# Designing a minibinder against a Holdemanella phage terminase small subunit

The binder covers a largely helical surface of a P27 family phage terminase small subunit from Holdemanella, where aromatic and aliphatic side chains lie among charged ones. The binder has 67 residues and three helices.

Target sequence: MQKGAWKKRINSQLENLGTYSPEYSVAVDSLADALAQYDSTMKQWRDSSKANGFKTLQMVVEYTNKAGATNLSRSPYYIITVQLRDQIMKYCKELGLSPTSLSKTTEVSGKKGDELDEFMSRFK

Starting binder: SKAIKALKKIIKKYKKKVKEGKEDLKDVIELLEDFLLFLEGQEAVFGYVEEDAFEEEIKALIIIKSP

Here is the predicted structure of the unmutated complex.
């Protein structure tokens, strides 16, 4: 999804929470940009992994140094997505869209996915 | 792994909901499928899944991508 579509979705979520404000425009823009970069990076990672013969996301890549030795390193895509997910979380916290903030709102909204809550509990 | 099995079940349920007309779930399904590929890649390379490293970040992404 592109940055413009992300901005619309984020602003809609803030309006639903009653916290929309023009003063958040920089944080919303930054979050939308990070989400767009994350989506693009994930697409590139999938395509690169398939091109390299992996059925999963490729976690490790080979490179050859100037001395001709082959070495292993973490995929640049892995590194970038970790950084982007961390940035996304920080912006979500600034905007009140973090899991902690929304767990209170979700409780008020009622019985949304017991399936989603069950999945999330697998990571506790 | 338990996390991978649970994720596969959730993806299957969400795909069924899309077939029933809940098209707003397609973005969440794409996220969950990407995360499944990530976890399977971790298991293949390291022999385990790093559960704690992604809990809050994935939750935030699920919330944002949900209708």
């Amino acid at each position: 999804m592109q940055k413009g579509a992300w901005k619309k979705r984020i602003n809609s979520q803030l309006e639903n929470l009653g916290t929309y404000s023009p003063e958040y425009s920089v944080a919303v823009d930054s979050l939308a940009d990070a989400l767009a970069q994350y989506d693009s990076t994930m697409k590139q990672w999938r395509d690169s992994s398939k091109a390299n013969g992996f059925k999963t996301l490729q976690m490790v890549v080979e490179y050859t140094n100037k001395a001709g030795a082959t070495n292993l390193s973490r995929s640049p895509y892995y590194i970038i997505t970790v950084q982007l997910r961390d940035q996304i979380m920080k912006y979500c916290k600034e905007l009140g869209l973090s899991p902690t903030s929304l767990s209170k709102t979700t409780e008020v909204s009622g019985k949304k996915g017991d399936e989603l809550d069950e999945f999330m509990s697998r990571f506790k | 792994s338990k996390a991978i099995k649970a994720l596969k079940k959730i993806i299957k349920k969400y795909k069924k909901k899309v077939k029933e007309g809940k098209e707003d779930l397609k973005d969440v399904i794409e996220l969950l499928e990407d995360f499944l590929l990530f976890l399977e890649g971790q298991e293949a390379v390291f022999g385990y899944v790093e559960e704690d490293a992604f809990e809050e970040e994935i939750k935030a992404l699920i919330i944002i991508k949900s209708p």

All structures and binding outcomes here are computed, not measured. Each design mutates the template, the best binder so far, and is compared with it. Target residues are labeled as such, and all others are the binder's.

## F54Y/E55R/K65M

F54 grazes target Y78 and R85, E55 rests on target F123, and K65 touches target W6 while pairing with target D39. Relative to the starting binder, the mutations are predicted to favor complex formation, and this design becomes the template.

The pose shifts. M65 lies against target W6 and R9, R55 hydrogen-bonds to the backbone of target G113, and Y54 makes little contact. Methionine plausibly suits the tryptophan surface, though the credit cannot be divided.

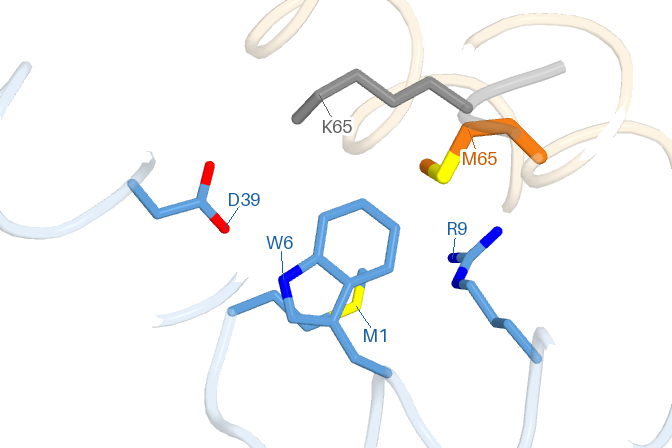
K65M with target M1, W6, R9 and D39, showing the old side chain in gray, the new in orange and the target in blue. The close-ups each come from a single predicted structure, whose polar contacts are dashed; the discussion ignores those that don't recur across predictions.

## F38Y/Q42L/I64L

F38 sits among target W45, M59, Y78, V82 and R85, Q42 hydrogen-bonds to target Y78, and I64 touches target W6 and C92. The predicted effect on binding is strongly unfavorable.

No reliable pose emerges. Leucine cannot make Q42's hydrogen bond, but altered packing at 38 or 64 could also be responsible.

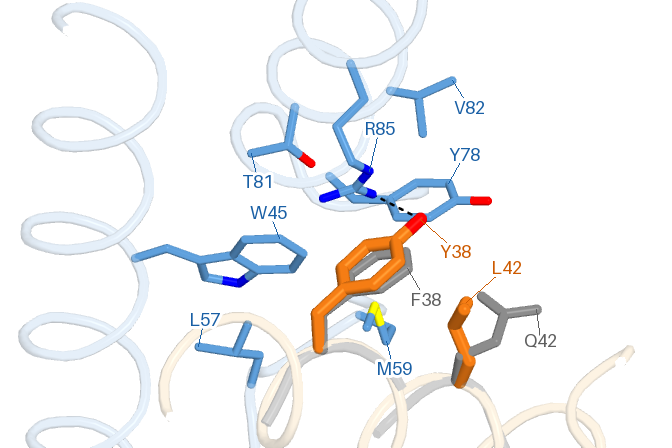
F38Y/Q42L with target W45, M59, Y78, V82 and R85.

## Y48Q/I64Q

Y48, in a loop, only brushes target R74, while I64 lies on target W6 and C92. The pair is predicted to impair binding severely.

The complex has no dependable model. A polar amide in isoleucine's hydrophobic site is the likelier cause, since Y48 makes so little contact.

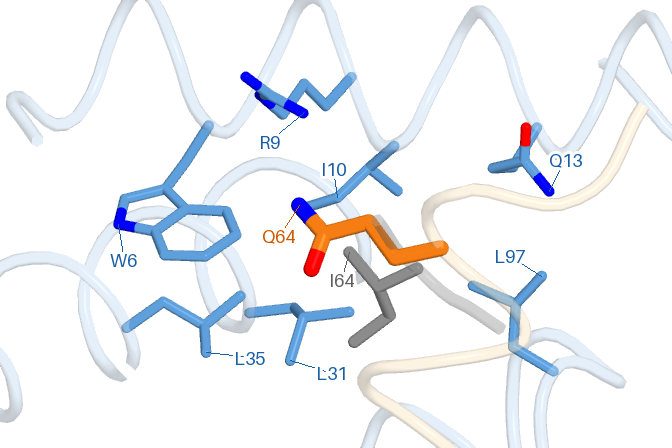
I64Q laid onto the template's pose, with target W6, L31, L35 and L97.

## D34N/L37F

D34 touches target M42 and forms a salt bridge with target R46, and L37 contacts target R46 and L57. Introduced into the template, these mutations are a predicted setback for binding.

N34 keeps target M42 and F37 keeps target L57, but both lose target R46, which probably explains the decline.

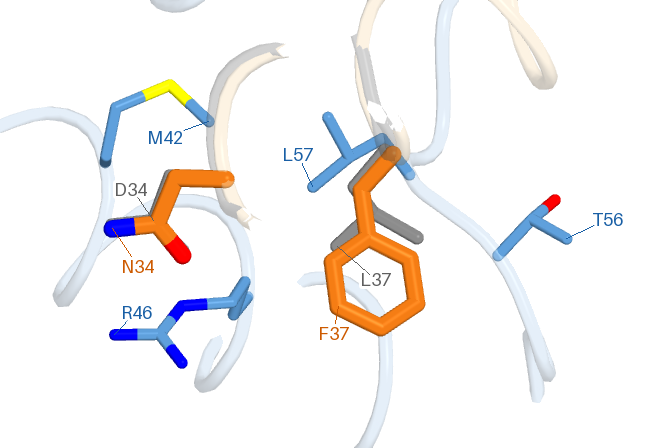
D34N/L37F with target M42, R46, T56 and L57.

## A6N/K59E

A6 touches target L116. K59 lies along target P99, L116 and F119 and pairs with target E115. Swap in A6N/K59E and the binder is expected to end up weaker.

N6 has no steady contact. E59 still reaches target P99 and F119 but loses the salt bridge. Either loss could contribute.

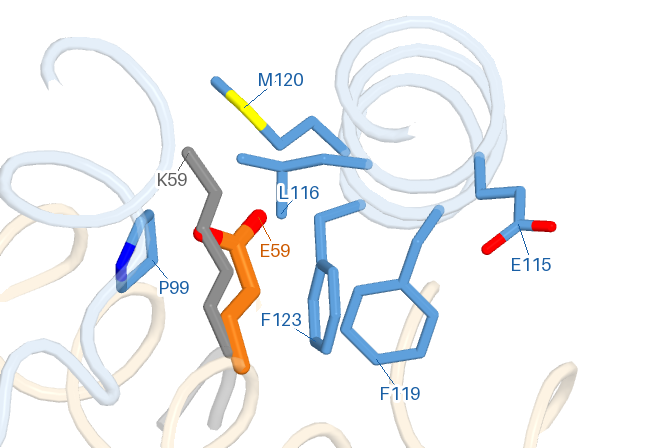
K59E with target P99, E115, L116 and F119.

## K17L/G41L/F46L

K17 hydrogen-bonds to the backbone of target K124, G41 grazes target M59, and F46 spreads over target M59, V60, R74 and Y78. Relative to the template, the three leucines are predicted to disfavor complex formation strongly.

The binder's placement becomes uncertain. Leucine may crowd the space at 41 while covering too little at 46, and it cannot supply K17's hydrogen bond.

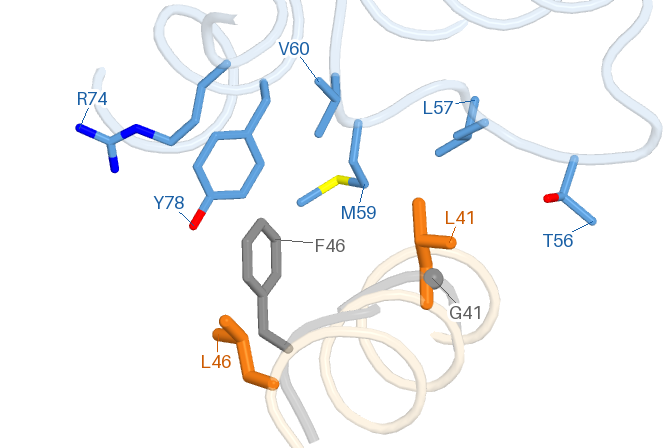
G41L/F46L with target M59, V60, R74 and Y78.

## Q42M/I58R

Q42 hydrogen-bonds to target Y78, and I58 rests on target L116. The computed effect on binding is very unfavorable.

No trustworthy pose is found. Like leucine, methionine gives up the polar link at 42, although putting arginine against a target leucine may be just as costly.

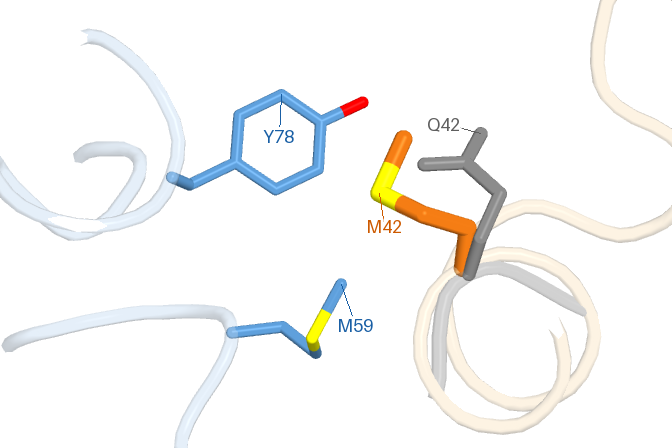
Q42M laid onto the template's pose, with target M59 and Y78.

## F46M/K59A

F46 covers the patch around target V60 and Y78, while K59 runs from target P99 to F119 and pairs with target E115. Together the mutations impair predicted binding.

M46 finds no steady partner, A59 keeps only target P99, and the pose shifts. Both replacements appear to cover too little surface.

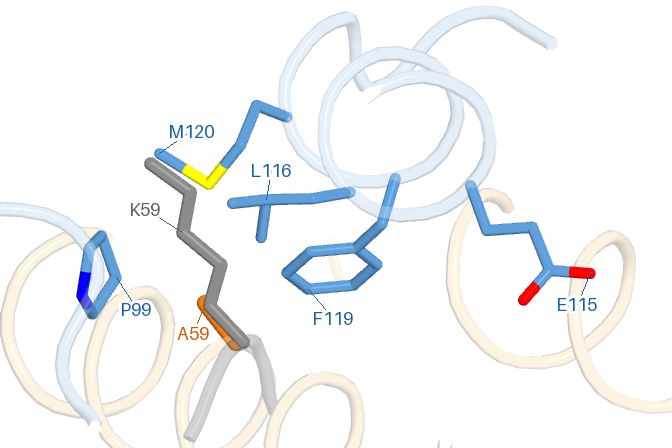
K59A with target P99, E115, L116 and F119.

## F46A/R55K/P67K

F46 contacts target M59, V60, R74 and Y78, R55 meets target G113 and L116, and P67 brushes target Q13 and N16. In the model, this combination is a setback for binding.

The pose shifts, A46 loses its patch, and K55 moves to target M120 and F123 without arginine's hydrogen bond. K67 stays peripheral, so the first two mutations are the likelier causes.

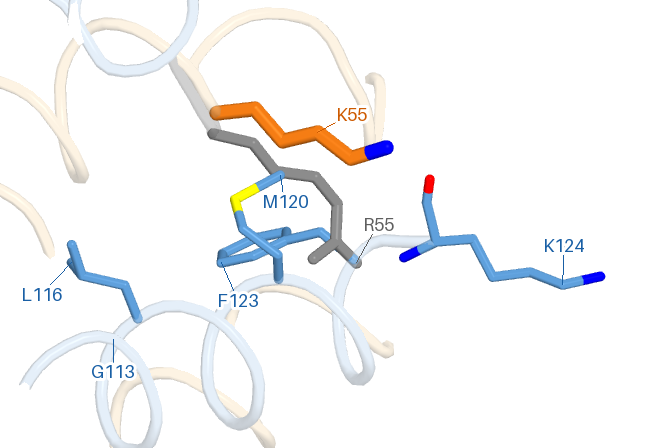
R55K with target G113, L116, M120 and F123.

## D34E/Y54K

D34 pairs with target R46, and Y54 grazes target R85. Swap in D34E/Y54K and the binder ends up much weaker in the prediction.

E34 keeps the salt bridge but comes close to target D39, while K54 sits near target R85. Like-charge repulsion at both places may explain the drop.

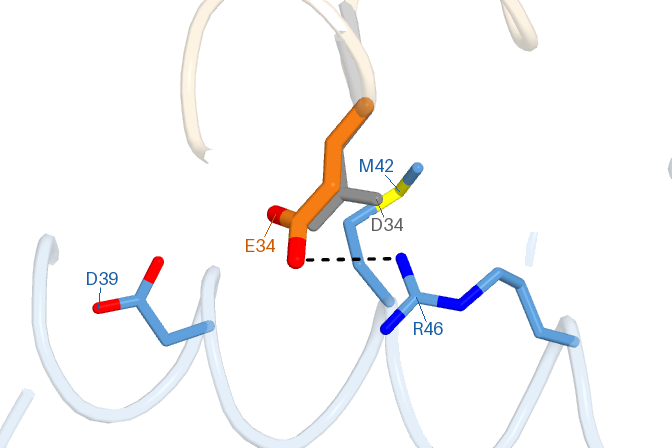
D34E with target D39, M42 and R46.

## F38Y/R55K

F38 occupies the site between target W45 and R85, and R55 hydrogen-bonds to target G113. Relative to the template, the pair seems to disfavor the modeled complex.

Y38 keeps target W45, M59 and Y78 but loses target V82 and R85. K55 again lacks the hydrogen bond, and the pose again shifts. Arginine's reach may help set the pose, and the added hydroxyl may fit poorly.

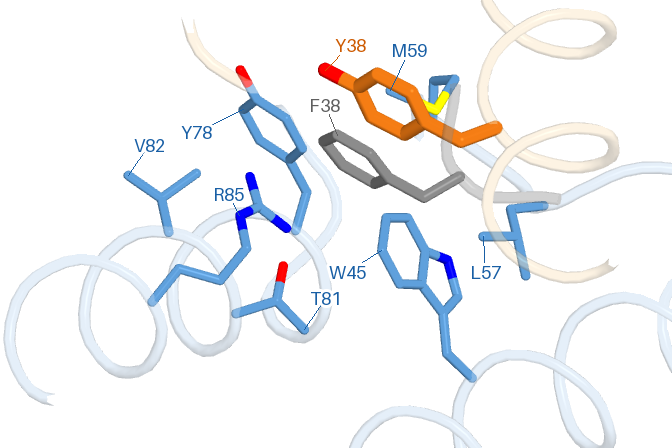
F38Y with target W45, M59, Y78, V82 and R85.

## A6V/E57F

A6 touches target L116. E57 contacts target M89 and pairs with target R85, but lies near the acidic target D86. The predicted effect on binding is favorable, and this design becomes the template.

V6 keeps the same partner. F57 retains target R85 and M89 and adds target Y38 and I88. Broader hydrophobic packing and relief from repulsion probably outweigh the lost salt bridge, though V6 may contribute.

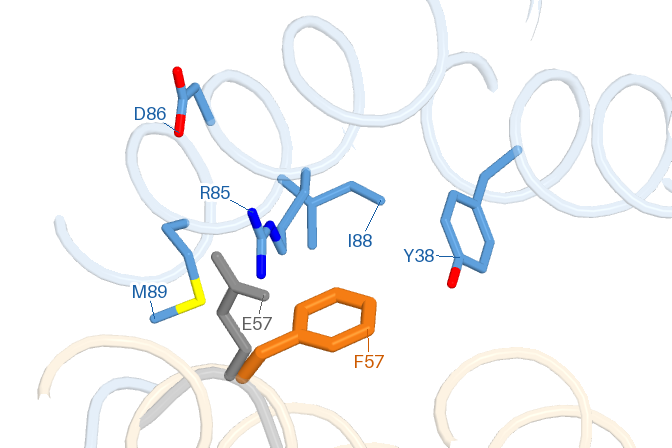
E57F with target Y38, R85, D86, I88 and M89.

## V6I/D34K/V45L

V6 touches target L116, D34 pairs with target R46, and V45 rests on target M59. The three mutations sharply impair computed binding.

I6 keeps its contact and L45 adds target V60. K34 trades target R46 for a salt bridge with target D39. The charge reversal is the main suspect, suggesting that these partners are not interchangeable.

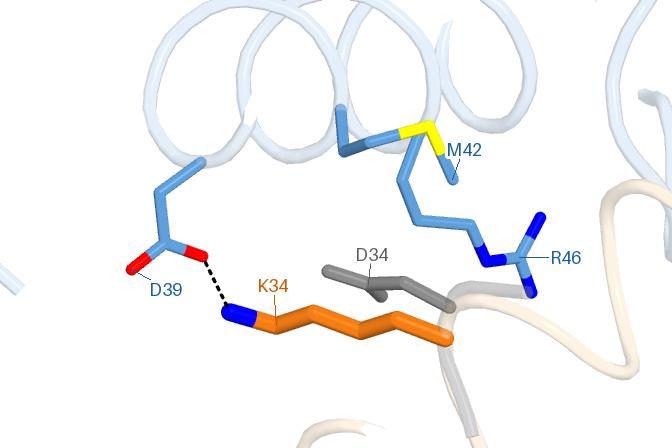
D34K with target D39, M42 and R46.

## K13M/Y14F/E56V

K13 has no steady contact, Y14 lies on target M120, and E56 brushes target M89 and P99. Introduced together, these mutations are an expected setback for binding.

M13 and F14 both touch target M120, and V56 meets target M89. Elsewhere, F38 loses target V82 and I58 loses target L116. The new contacts do not explain the decline.

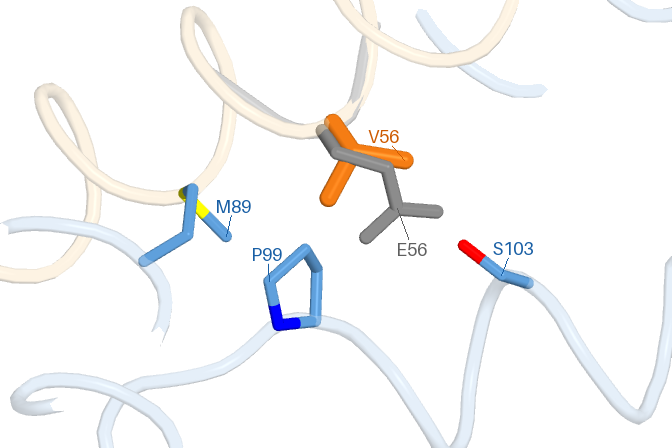
E56V with target M89, P99 and S103.

## Y14F/V28M

Y14 lies on target M120, and V28 has no steady target contact. Swap in Y14F/V28M and the predicted binder is stronger, so it becomes the template.

F14 keeps target M120, M28 stays off the interface, and I64 gains a backbone hydrogen bond to target Q13. The mutated residues' contacts offer no clear reason. The result does suggest that K13M or E56V caused the previous decline.

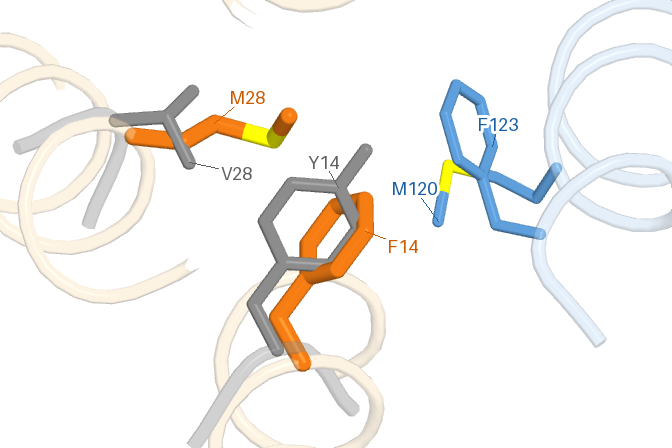
Y14F/V28M with target M120 and F123.

## L31K/D34L/I64E

L31 and I64 both touch target W6, I64 also meets target R9 and Q13, and D34 pairs with target R46. Relative to the template, the mutations are predicted to disfavor complex formation heavily.

No convincing pose remains. Two charges replace hydrophobic partners of the tryptophan while a salt bridge is removed, and any of these could hurt.

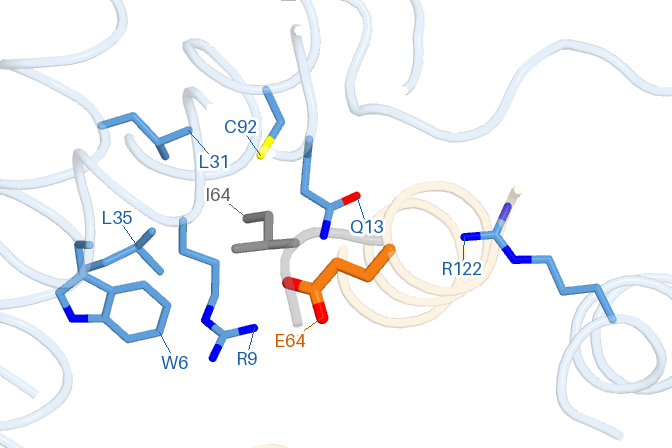
I64E laid onto the template's pose, with target W6, R9, Q13 and L35.

## A53K/F57L

A53 has no steady contact, and F57 spans target Y38, R85, I88 and M89. The modeled effect on binding is strongly unfavorable.

K53 gains a salt bridge with target D86, but L57 loses target Y38 and I88. These are the contacts phenylalanine added, which supports a need for the larger ring.

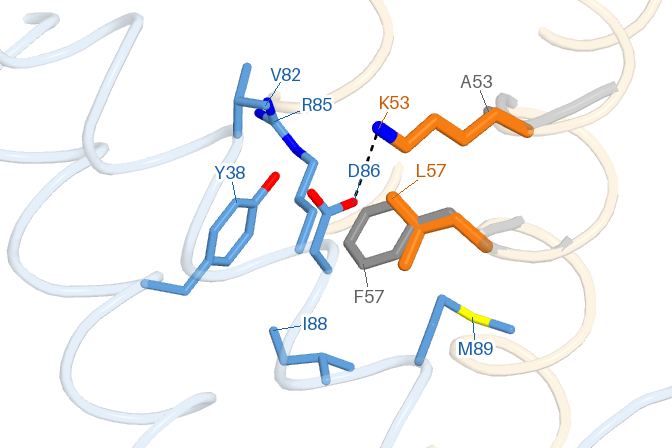
A53K/F57L with target Y38, R85, D86, I88 and M89.

## L37P/E56K

L37 contacts target R46 and L57, while E56 grazes target M89 and P99. The pair is expected to impair binding greatly.

P37 has no steady contact, K56 meets target E115, and F57 loses target Y38. Proline may distort helix 2, or lysine may pull helix 3 out of place.

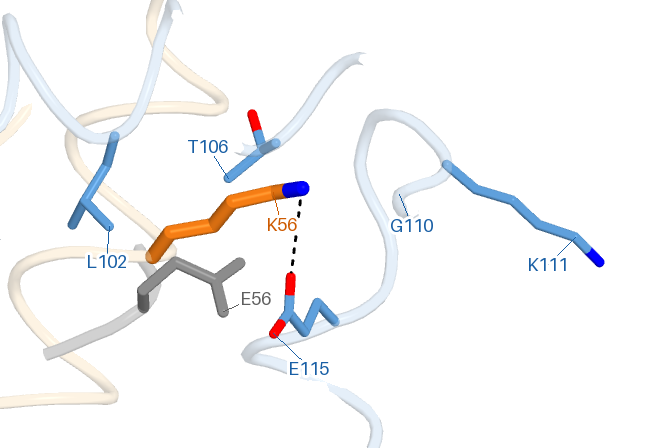
E56K with the template laid onto the new pose, beside target L102, T106, K111 and E115.

## L37P/E56Q/K59E

L37 contacts target R46 and L57, E56 sits at the interface's edge, and K59 lies on target P99, L116 and F119. For predicted binding, this combination is roughly neutral, and the template stays.

P37 keeps target L57, Q56 makes little contact, and E59 keeps target P99 and F119. New salt bridges, D27 with target R9 and E50 with target R85, may offset the losses. L37P and K59E are thus tolerable in this context, pointing toward E56K in the previous design.

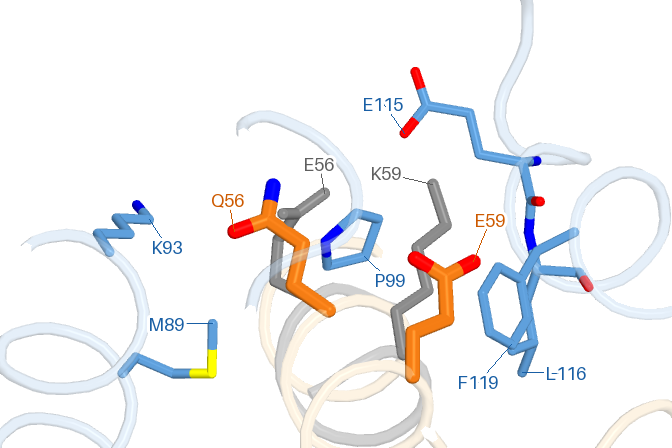
E56Q/K59E with target M89, K93, P99, L116 and F119.

## The final design

The best design carries A6V/Y14F/V28M/F54Y/E55R/E57F/K65M. It is predicted to bind far better than the starting binder, with a confidently modeled interface.

Final binder: SKAIKVLKKIIKKFKKKVKEGKEDLKDMIELLEDFLLFLEGQEAVFGYVEEDAYREFIKALIIIMSP

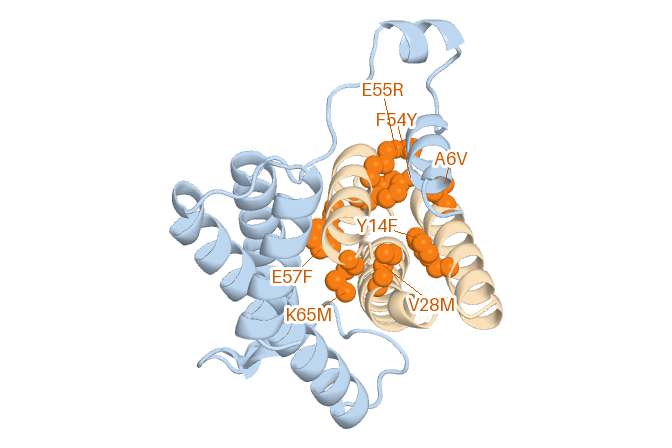
The final complex, with the target in pale blue, the binder in pale orange and side chains that differ from the start as orange spheres.

## What this target wants

The predictions favor broad hydrophobic packing with a few well-placed polar groups. Because mutations always come in combination, preferences at single positions are inferences.

Three phenylalanines appear to carry much of the interface: F38 against target W45, Y78 and V82, F46 across target M59, V60, R74 and Y78, and F57 against target Y38, R85, I88 and M89. Around target W6, the models favor nonpolar L31, I64 and M65, and every design that replaces I64, even with leucine, loses its pose. F14, the stem of K59, I62 and I63 cover the region around target F119 and M120.

The favored polar residues are a short acid at 34 for target R46, glutamine at 42 for target Y78, and arginine over lysine at 55.

The predictions argue against shrinking the aromatic anchors, putting polar groups into hydrophobic sites and bringing like charges together. A new salt bridge, as at K34 or K53, does not by itself signal better predicted binding.